Editing a helical minibinder against a Podarcis muralis pyrin domain-containing protein

The starting design was an 84-residue minibinder, modelled with its first and third helices against a pyrin domain-containing protein from Podarcis muralis. All structures and outcomes here are computational predictions, presumably reasonable guesses but not measured results.

Target sequence: MEKTIADCLMSTLENLWEDELKRFKLKLNEFPLREGYDNIPLGTLEKADAVDLSHHLLSFYLEDYAVQVTAEVLRAINCRNEAQRLLVLTGKE

Starting binder: SKKARKARLEKVKLRQYAIHYNANKIAIEQGDDVGLKYLKEQLAIYKKKSGESPESIRLMIKKIKEIIKHLKRLKKKRAAAAAQ

Modelled complex:
Amino acid sequence: MEKTIADCLMSTLENLWEDELKRFKLKLNEFPLREGYDNIPLGTLEKADAVDLSHHLLSFYLEDYAVQVTAEVLRAINCRNEAQRLLVLTGKE
Amino acid sequence: SKKARKARLEKVKLRQYAIHYNANKIAIEQGDDVGLKYLKEQLAIYKKKSGESPESIRLMIKKIKEIIKHLKRLKKKRAAAAAQ
Repeated sequence: MEKTIADCLMSTLENLWEDELKRFKLKLNEFPLREGYDNIPLGTLEKADAVDLSHHLLSFYLEDYAVQVTAEVLRAINCRNEAQRLLVLTGKE
Repeated sequence: SKKARKARLEKVKLRQYAIHYNANKIAIEQGDDVGLKYLKEQLAIYKKKSGESPESIRLMIKKIKEIIKHLKRLKKKRAAAAAQ
């Protein structure tokens, strides 16, 4: 029973303070992405709890890139420890 | 009941996420037109589906159409970028 990427993303986002999660969503909506990917619509992000958000990240970006985008957005909102923890959990240091 | 409806809607969400994930994976690995073909096949399945709640079917059709719209827009962006 290994921890999935979805579980890692969900636990990381669940541990954010409410103001940090709000900043995460806003930053994610405008975050510059690799060619070939779309930003998640703001209306979708506004409605999402941490569980929904982990699934949206995977649906839009797939496993490897979802982890990368999440870590980069966390760093951009000054949640560097949370970004590092996610990379350790997923083996993507 | 509210509990039964909540469980049913949660299954709908998981199916929606799976279709979206699969469509994007196919589009990236095999090309946008193949990803769009997958989505159109899924849409046809749900348009003919019976035995599930009408609410679940409507939500699936709506989401699949949303994903098609987004992938068509992305295909257009990618074609424009390649032309430059």

Binder helix 1 lay along the target's D52, H55, H56, L58, S59 and F60 and reached its loop residues Y37 and L62. Helix 3 met the target's loop at G36 and D38. Each round edited the running best, initially this design, and was compared with it. Edited positions are always the binder's.

Round 1 combined H to E at position 70 with R to K at position 78. H70 had only grazed the target's D38, while R78 lay against G36 and hydrogen-bonded to its backbone. The pair ranked far lower, with no reliable placement on the target. Glutamate may have been repelled by D38, or lysine may have missed the backbone bond; the effects could not be separated.

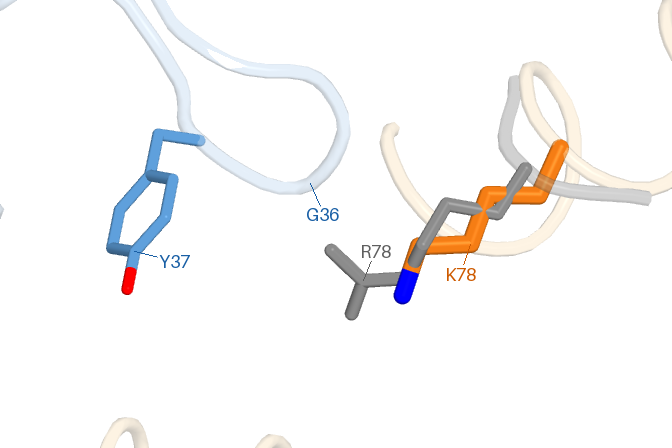
R to K at position 78 near target G36 and Y37, overlaid on the earlier pose, with the old side chain gray, the new one orange and target residues blue. Dashes in these pictures mark polar contacts in a single prediction; the text counts only contacts that most of the models share.

Round 2 tried R to K at position 73, where the arginine formed a salt bridge with the target's D38. The predicted effect was strongly negative, and the model could not settle on a pose. Since the charge was preserved, arginine's reach and its flat, multi-donor guanidinium group probably mattered.

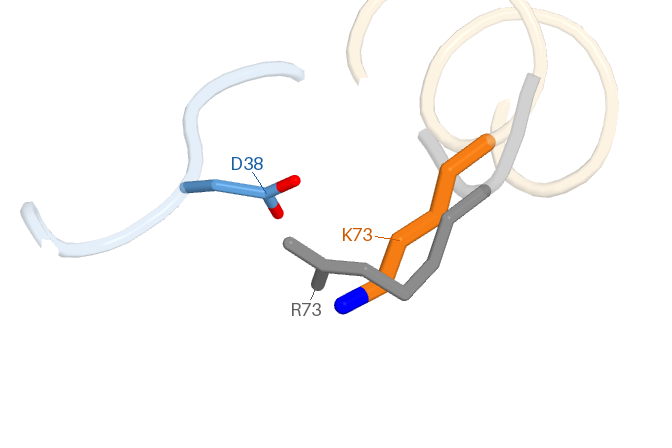
R to K at position 73, with target D38.

In round 3 the edit was I to R at position 28. The isoleucine had rested against the target's Y37 and L62. This was predicted to be highly deleterious and left the binding mode uncertain. A long, charged side chain presumably suited that greasy patch poorly.

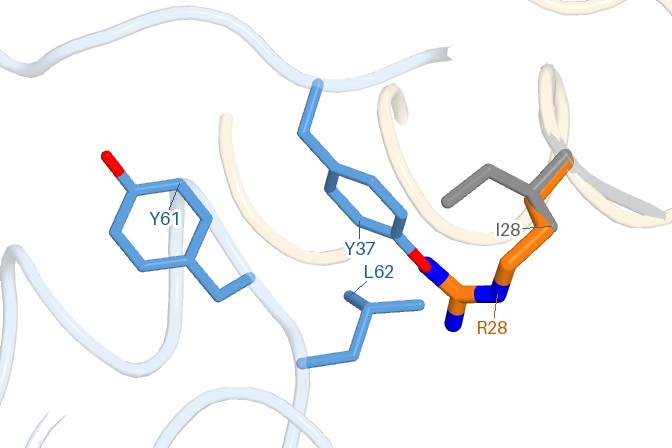
I to R at position 28, overlaid on the earlier pose beside target Y37, Y61 and L62.

Round 4 made Y to H at position 17. Y17 had hydrogen-bonded to the target's D52, leaned on H55 and H56, and shared a backbone hydrogen bond with S59. The variant was predicted to bind much more weakly, with no trustworthy pose. Histidine is aromatic but shorter, and likely could not cover the target's histidines while also reaching D52.

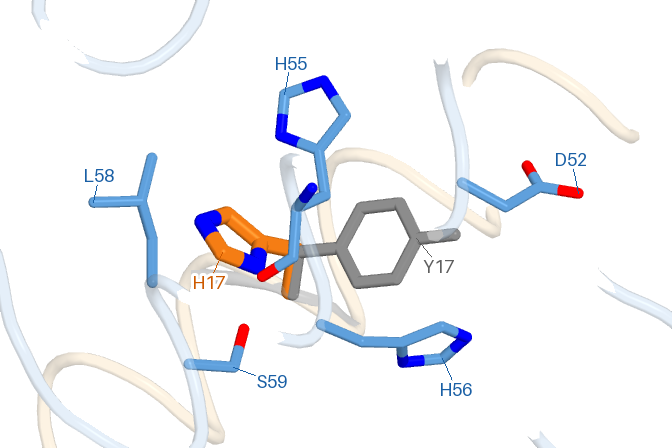
Y to H at position 17, overlaid on the earlier pose with target D52, H55, H56, L58 and S59.

Round 5 brought N to P at position 24, whose asparagine hydrogen-bonded to the backbone of the target's S59. It ranked far lower and could not be placed with confidence. Proline has no donor for that bond and may also have distorted helix 1.

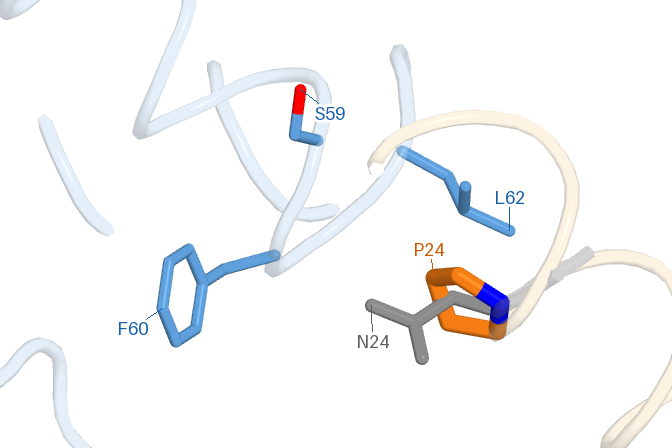
N to P at position 24, overlaid on the earlier pose near target S59, F60 and L62.

Round 6 paired L to Q at position 14 with N to G at position 24. L14 had just brushed the target's H55, and N24 supplied the bond to the S59 backbone. The predicted effect was sharply negative, with no dependable pose. Glycine removes the amide and tends to loosen helices, making it the likelier cause, though the glutamine could have contributed.

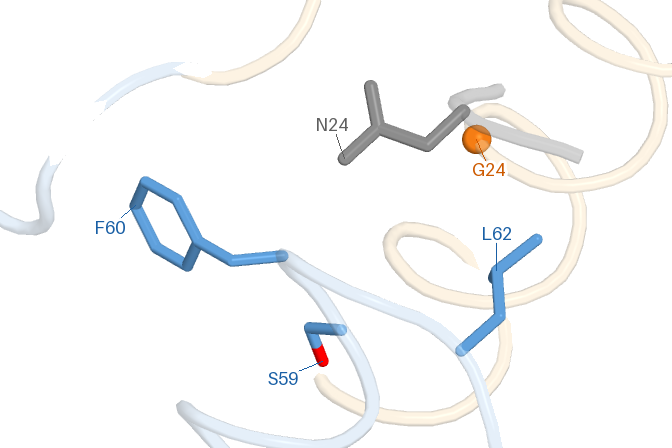
N to G at position 24, with target S59, F60 and L62.

Round 7 tested N to D at position 24, again replacing the partner of the target's S59 backbone. The design ranked far lower and its placement was unresolved. Aspartate has nearly asparagine's shape but cannot normally donate a hydrogen bond. All three replacements lacked a side-chain donor, which suggests that N24 donated to a backbone carbonyl.

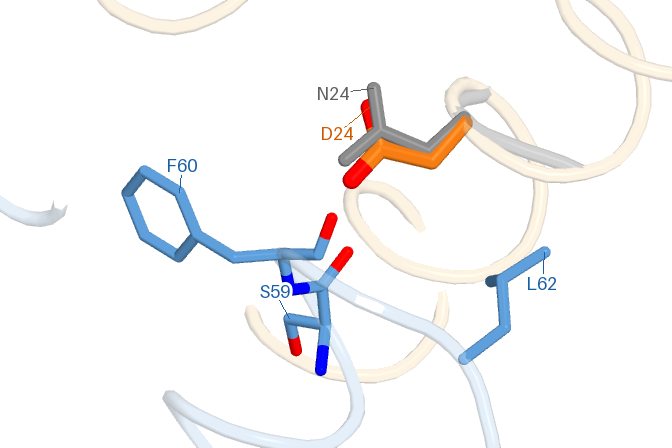
N to D at position 24, overlaid on the earlier pose beside target S59, F60 and L62.

Round 8 joined E to R at position 10 with I to L at position 28. E10 had no consistent contact with the target, and I28 sat against Y37 and L62. The pair ranked higher and became the running best. R10 made no consistent contact either, L28 touched L62, and the binder's R78 stopped packing against G36. These contacts do not explain the gain. Leucine favors helices more than isoleucine does, and R10 removed a negative charge from the helix that faces the target's D52, but neither edit was tested alone.

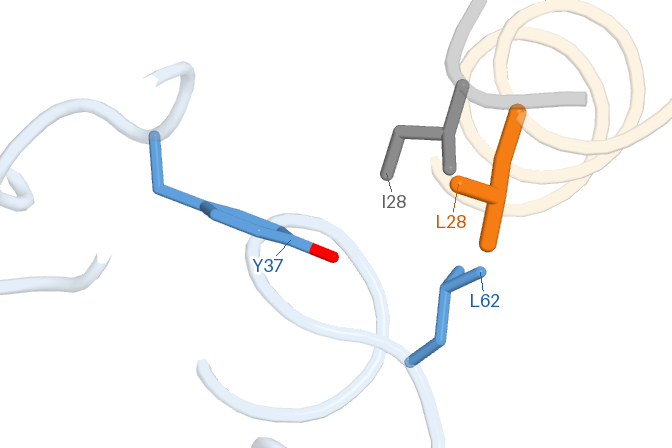
I to L at position 28, with target Y37 and L62.

Round 9 made Y to N at position 17 and K to I at position 25. Y17 had engaged the target's D52, H55, H56 and S59, and K25 lay against L62. Together the edits were predicted to be very deleterious. The binder shifted to another pose, where neither new residue held a contact. Losing the large tyrosine ring would fit round 4, although the isoleucine may share the blame.

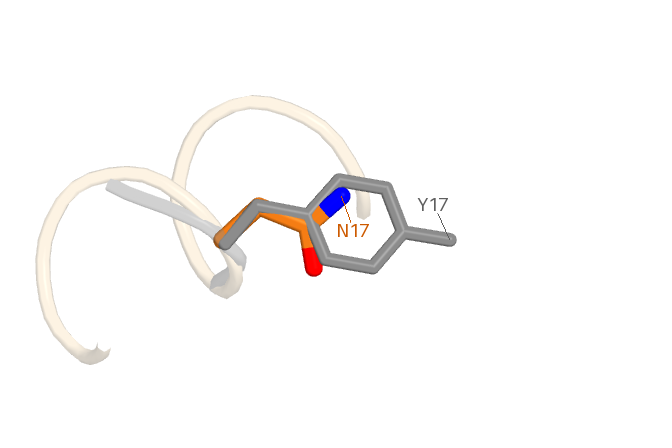
Y to N at position 17, with the old binder overlaid on the new pose and no target residue near enough to draw.

Round 10 tried H to M at position 70. In the running best, H70 hydrogen-bonded to the target's D38 and packed against D38 and F60. The variant was predicted to bind more tightly and was carried forward. M70 kept only the F60 contact. A flexible, nonpolar side chain plausibly fitted the phenyl ring better, while D38 still had the binder's R73 and K77 as partners.

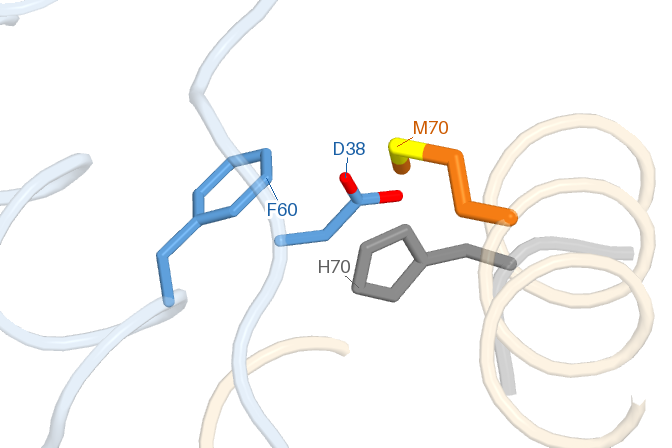
H to M at position 70, with target D38 and F60.

Round 11 combined H to V at position 20 with R to Y at position 78. H20 had covered the target's S59 and F60, and R78 touched G36 and bonded to its backbone. The result ranked far lower, without a credible pose. Valine may have been too short to fill the histidine's place, or tyrosine too rigid to follow the loop.

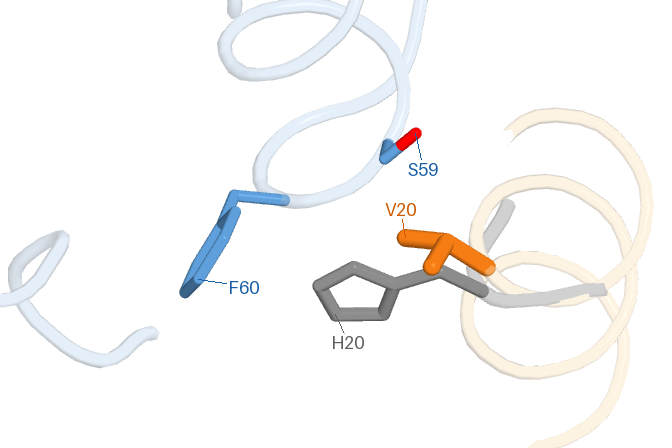
H to V at position 20, overlaid on the earlier pose with target S59 and F60.

In round 12 the edit was K to N at position 77, which had formed a salt bridge with the target's D38. The predicted effect was negative. N77 made no lasting contact, probably because it was both uncharged and too short.

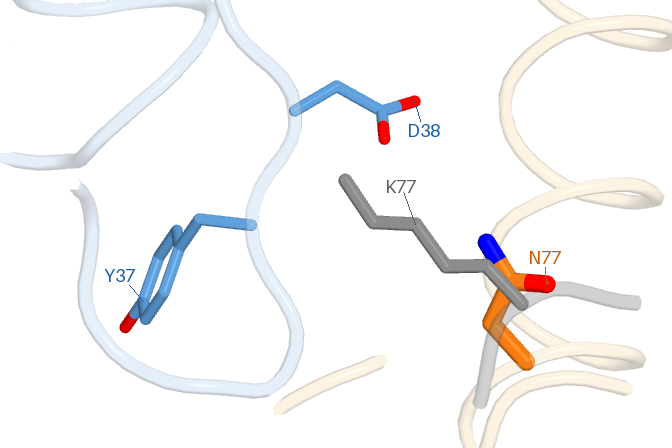
K to N at position 77, with target Y37 and D38.

Round 13 made K to G at position 13, the salt-bridge partner of the target's D52. Much weaker binding was predicted, and the model found no convincing arrangement. Glycine gave up the charge pairing and may have made the helix floppier too.

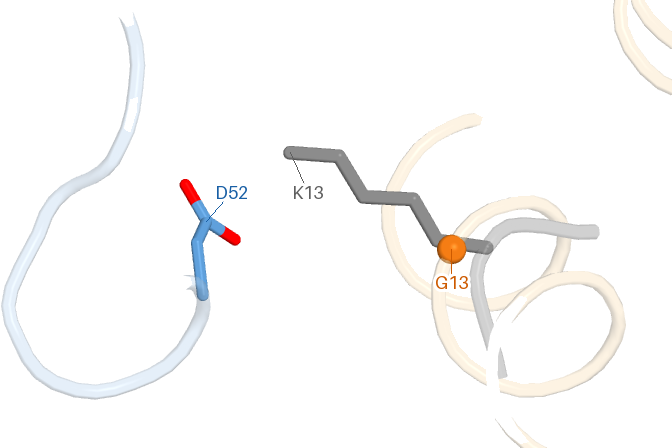
K to G at position 13, with target D52.

Round 14 tested L to F at position 74, where leucine nestled against the target's Y37 and D38. It ranked far lower. F74 kept those contacts and added G36, so touching more of the target did not help. The rigid ring may have crowded the loop.

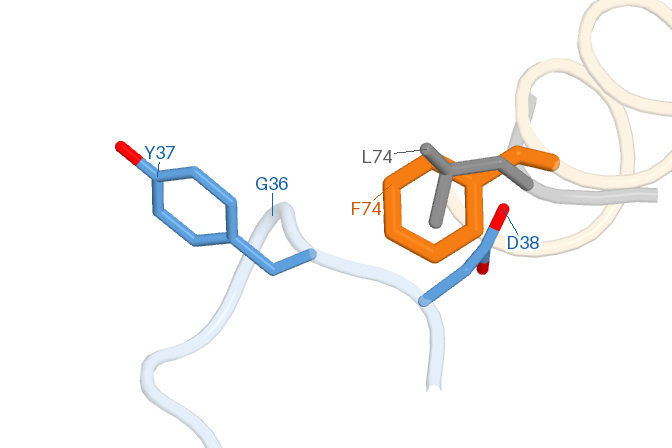
L to F at position 74, with target G36, Y37 and D38.

Round 15 paired Y to L at position 21 with R to E at position 78. Y21 had spread over the target's L58, S59, L62 and E63 and hydrogen-bonded to E63, while R78 held the G36 backbone. The combination was predicted to be severely deleterious, leaving the pose in doubt. Leucine lacks tyrosine's breadth and hydroxyl, and glutamate brought negative charge toward an acidic loop. Either could account for it.

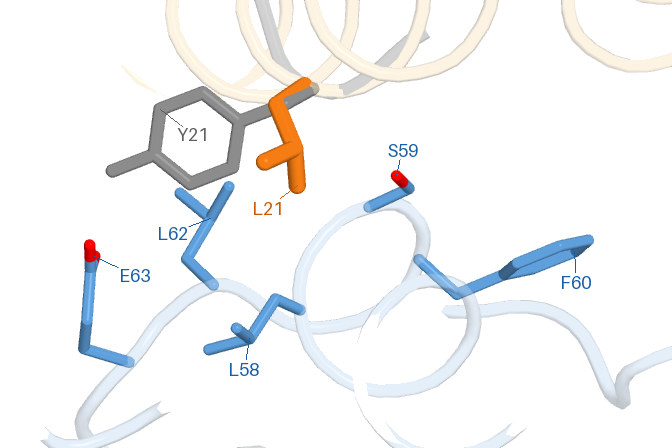
Y to L at position 21, overlaid on the earlier pose with target L58, S59, F60, L62 and E63.

Round 16 made L to K at position 28 together with L to F at position 74. In the running best, L28 touched the target's Y37 and L62, and L74 touched Y37 and D38. The pair ranked lower. K28 retained L62 and F74 retained D38, but both lost Y37. The drop was smaller than with F74 alone, so lysine seems to have softened the damage, for reasons the contacts do not reveal.

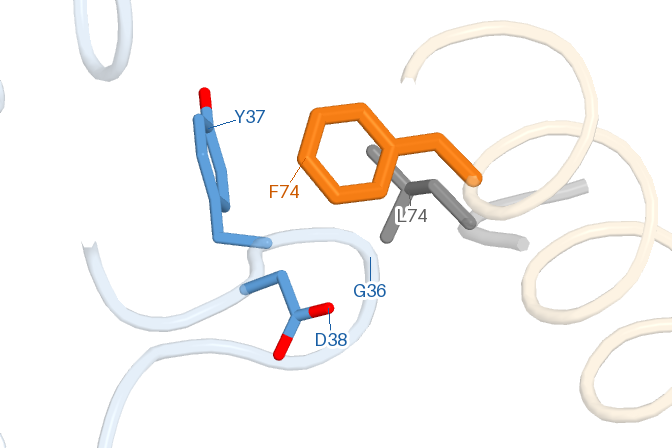
L to F at position 74, beside target G36, Y37 and D38.

Round 17 tried K to R at position 13, where lysine paired with the target's D52. The predicted effect was negative, even though R13 kept the salt bridge. The contacts offer no explanation, though the bulkier group may have fitted less comfortably.

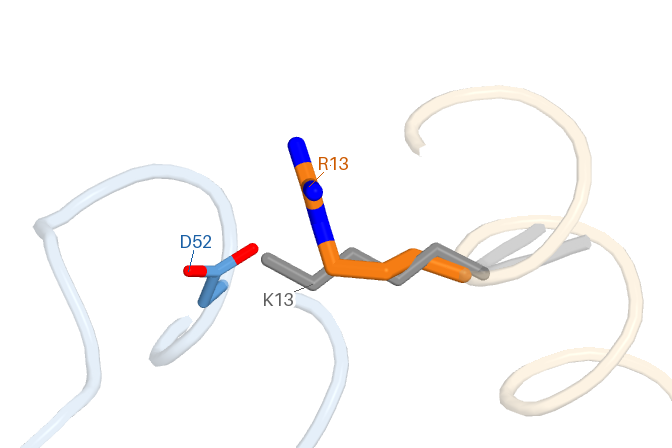
K to R at position 13, with target D52.

The overall best was the design from round 10, which carried R10, L28 and M70. It ranked far higher than the start, and its interface was predicted with confidence.

Final binder: SKKARKARLRKVKLRQYAIHYNANKIALEQGDDVGLKYLKEQLAIYKKKSGESPESIRLMIKKIKEIIKMLKRLKKKRAAAAAQ

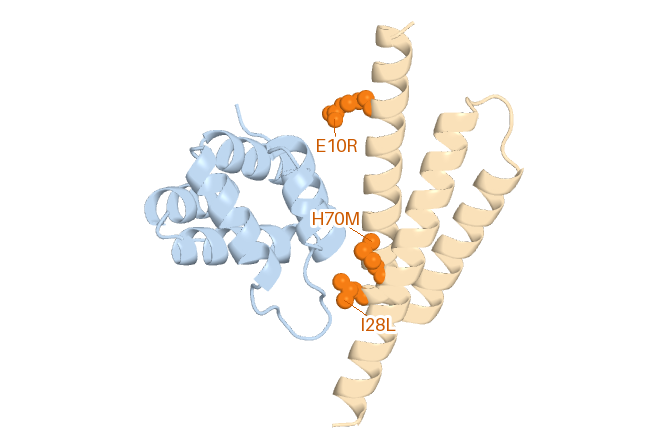
The whole final complex, with the target pale blue, the binder pale orange and side chains that differ from the start as orange spheres.

On binder helix 1, the predictions favor lysine at 13 for the target's D52, tyrosine at 17 to span D52, H55 and H56, and asparagine at 24 for the S59 backbone. They favor a medium-sized aliphatic residue at 28, facing Y37 and L62. The binder's H20, Y21 and K25 complete this face, but were only changed alongside other edits, so their individual requirements are less certain.

On helix 3, the predictions favor methionine at 70 against the target's F60, leucine at 74 against Y37 and D38, and positive charges from the binder's R73 and K77 around D38. R78 at the target's G36 backbone looks worth keeping, though it too was never changed alone. The predictions argue against shrinking Y17, removing the donor at 24, placing arginine at 28 or phenylalanine at 74, and treating lysine and arginine as interchangeable at 13 or 73.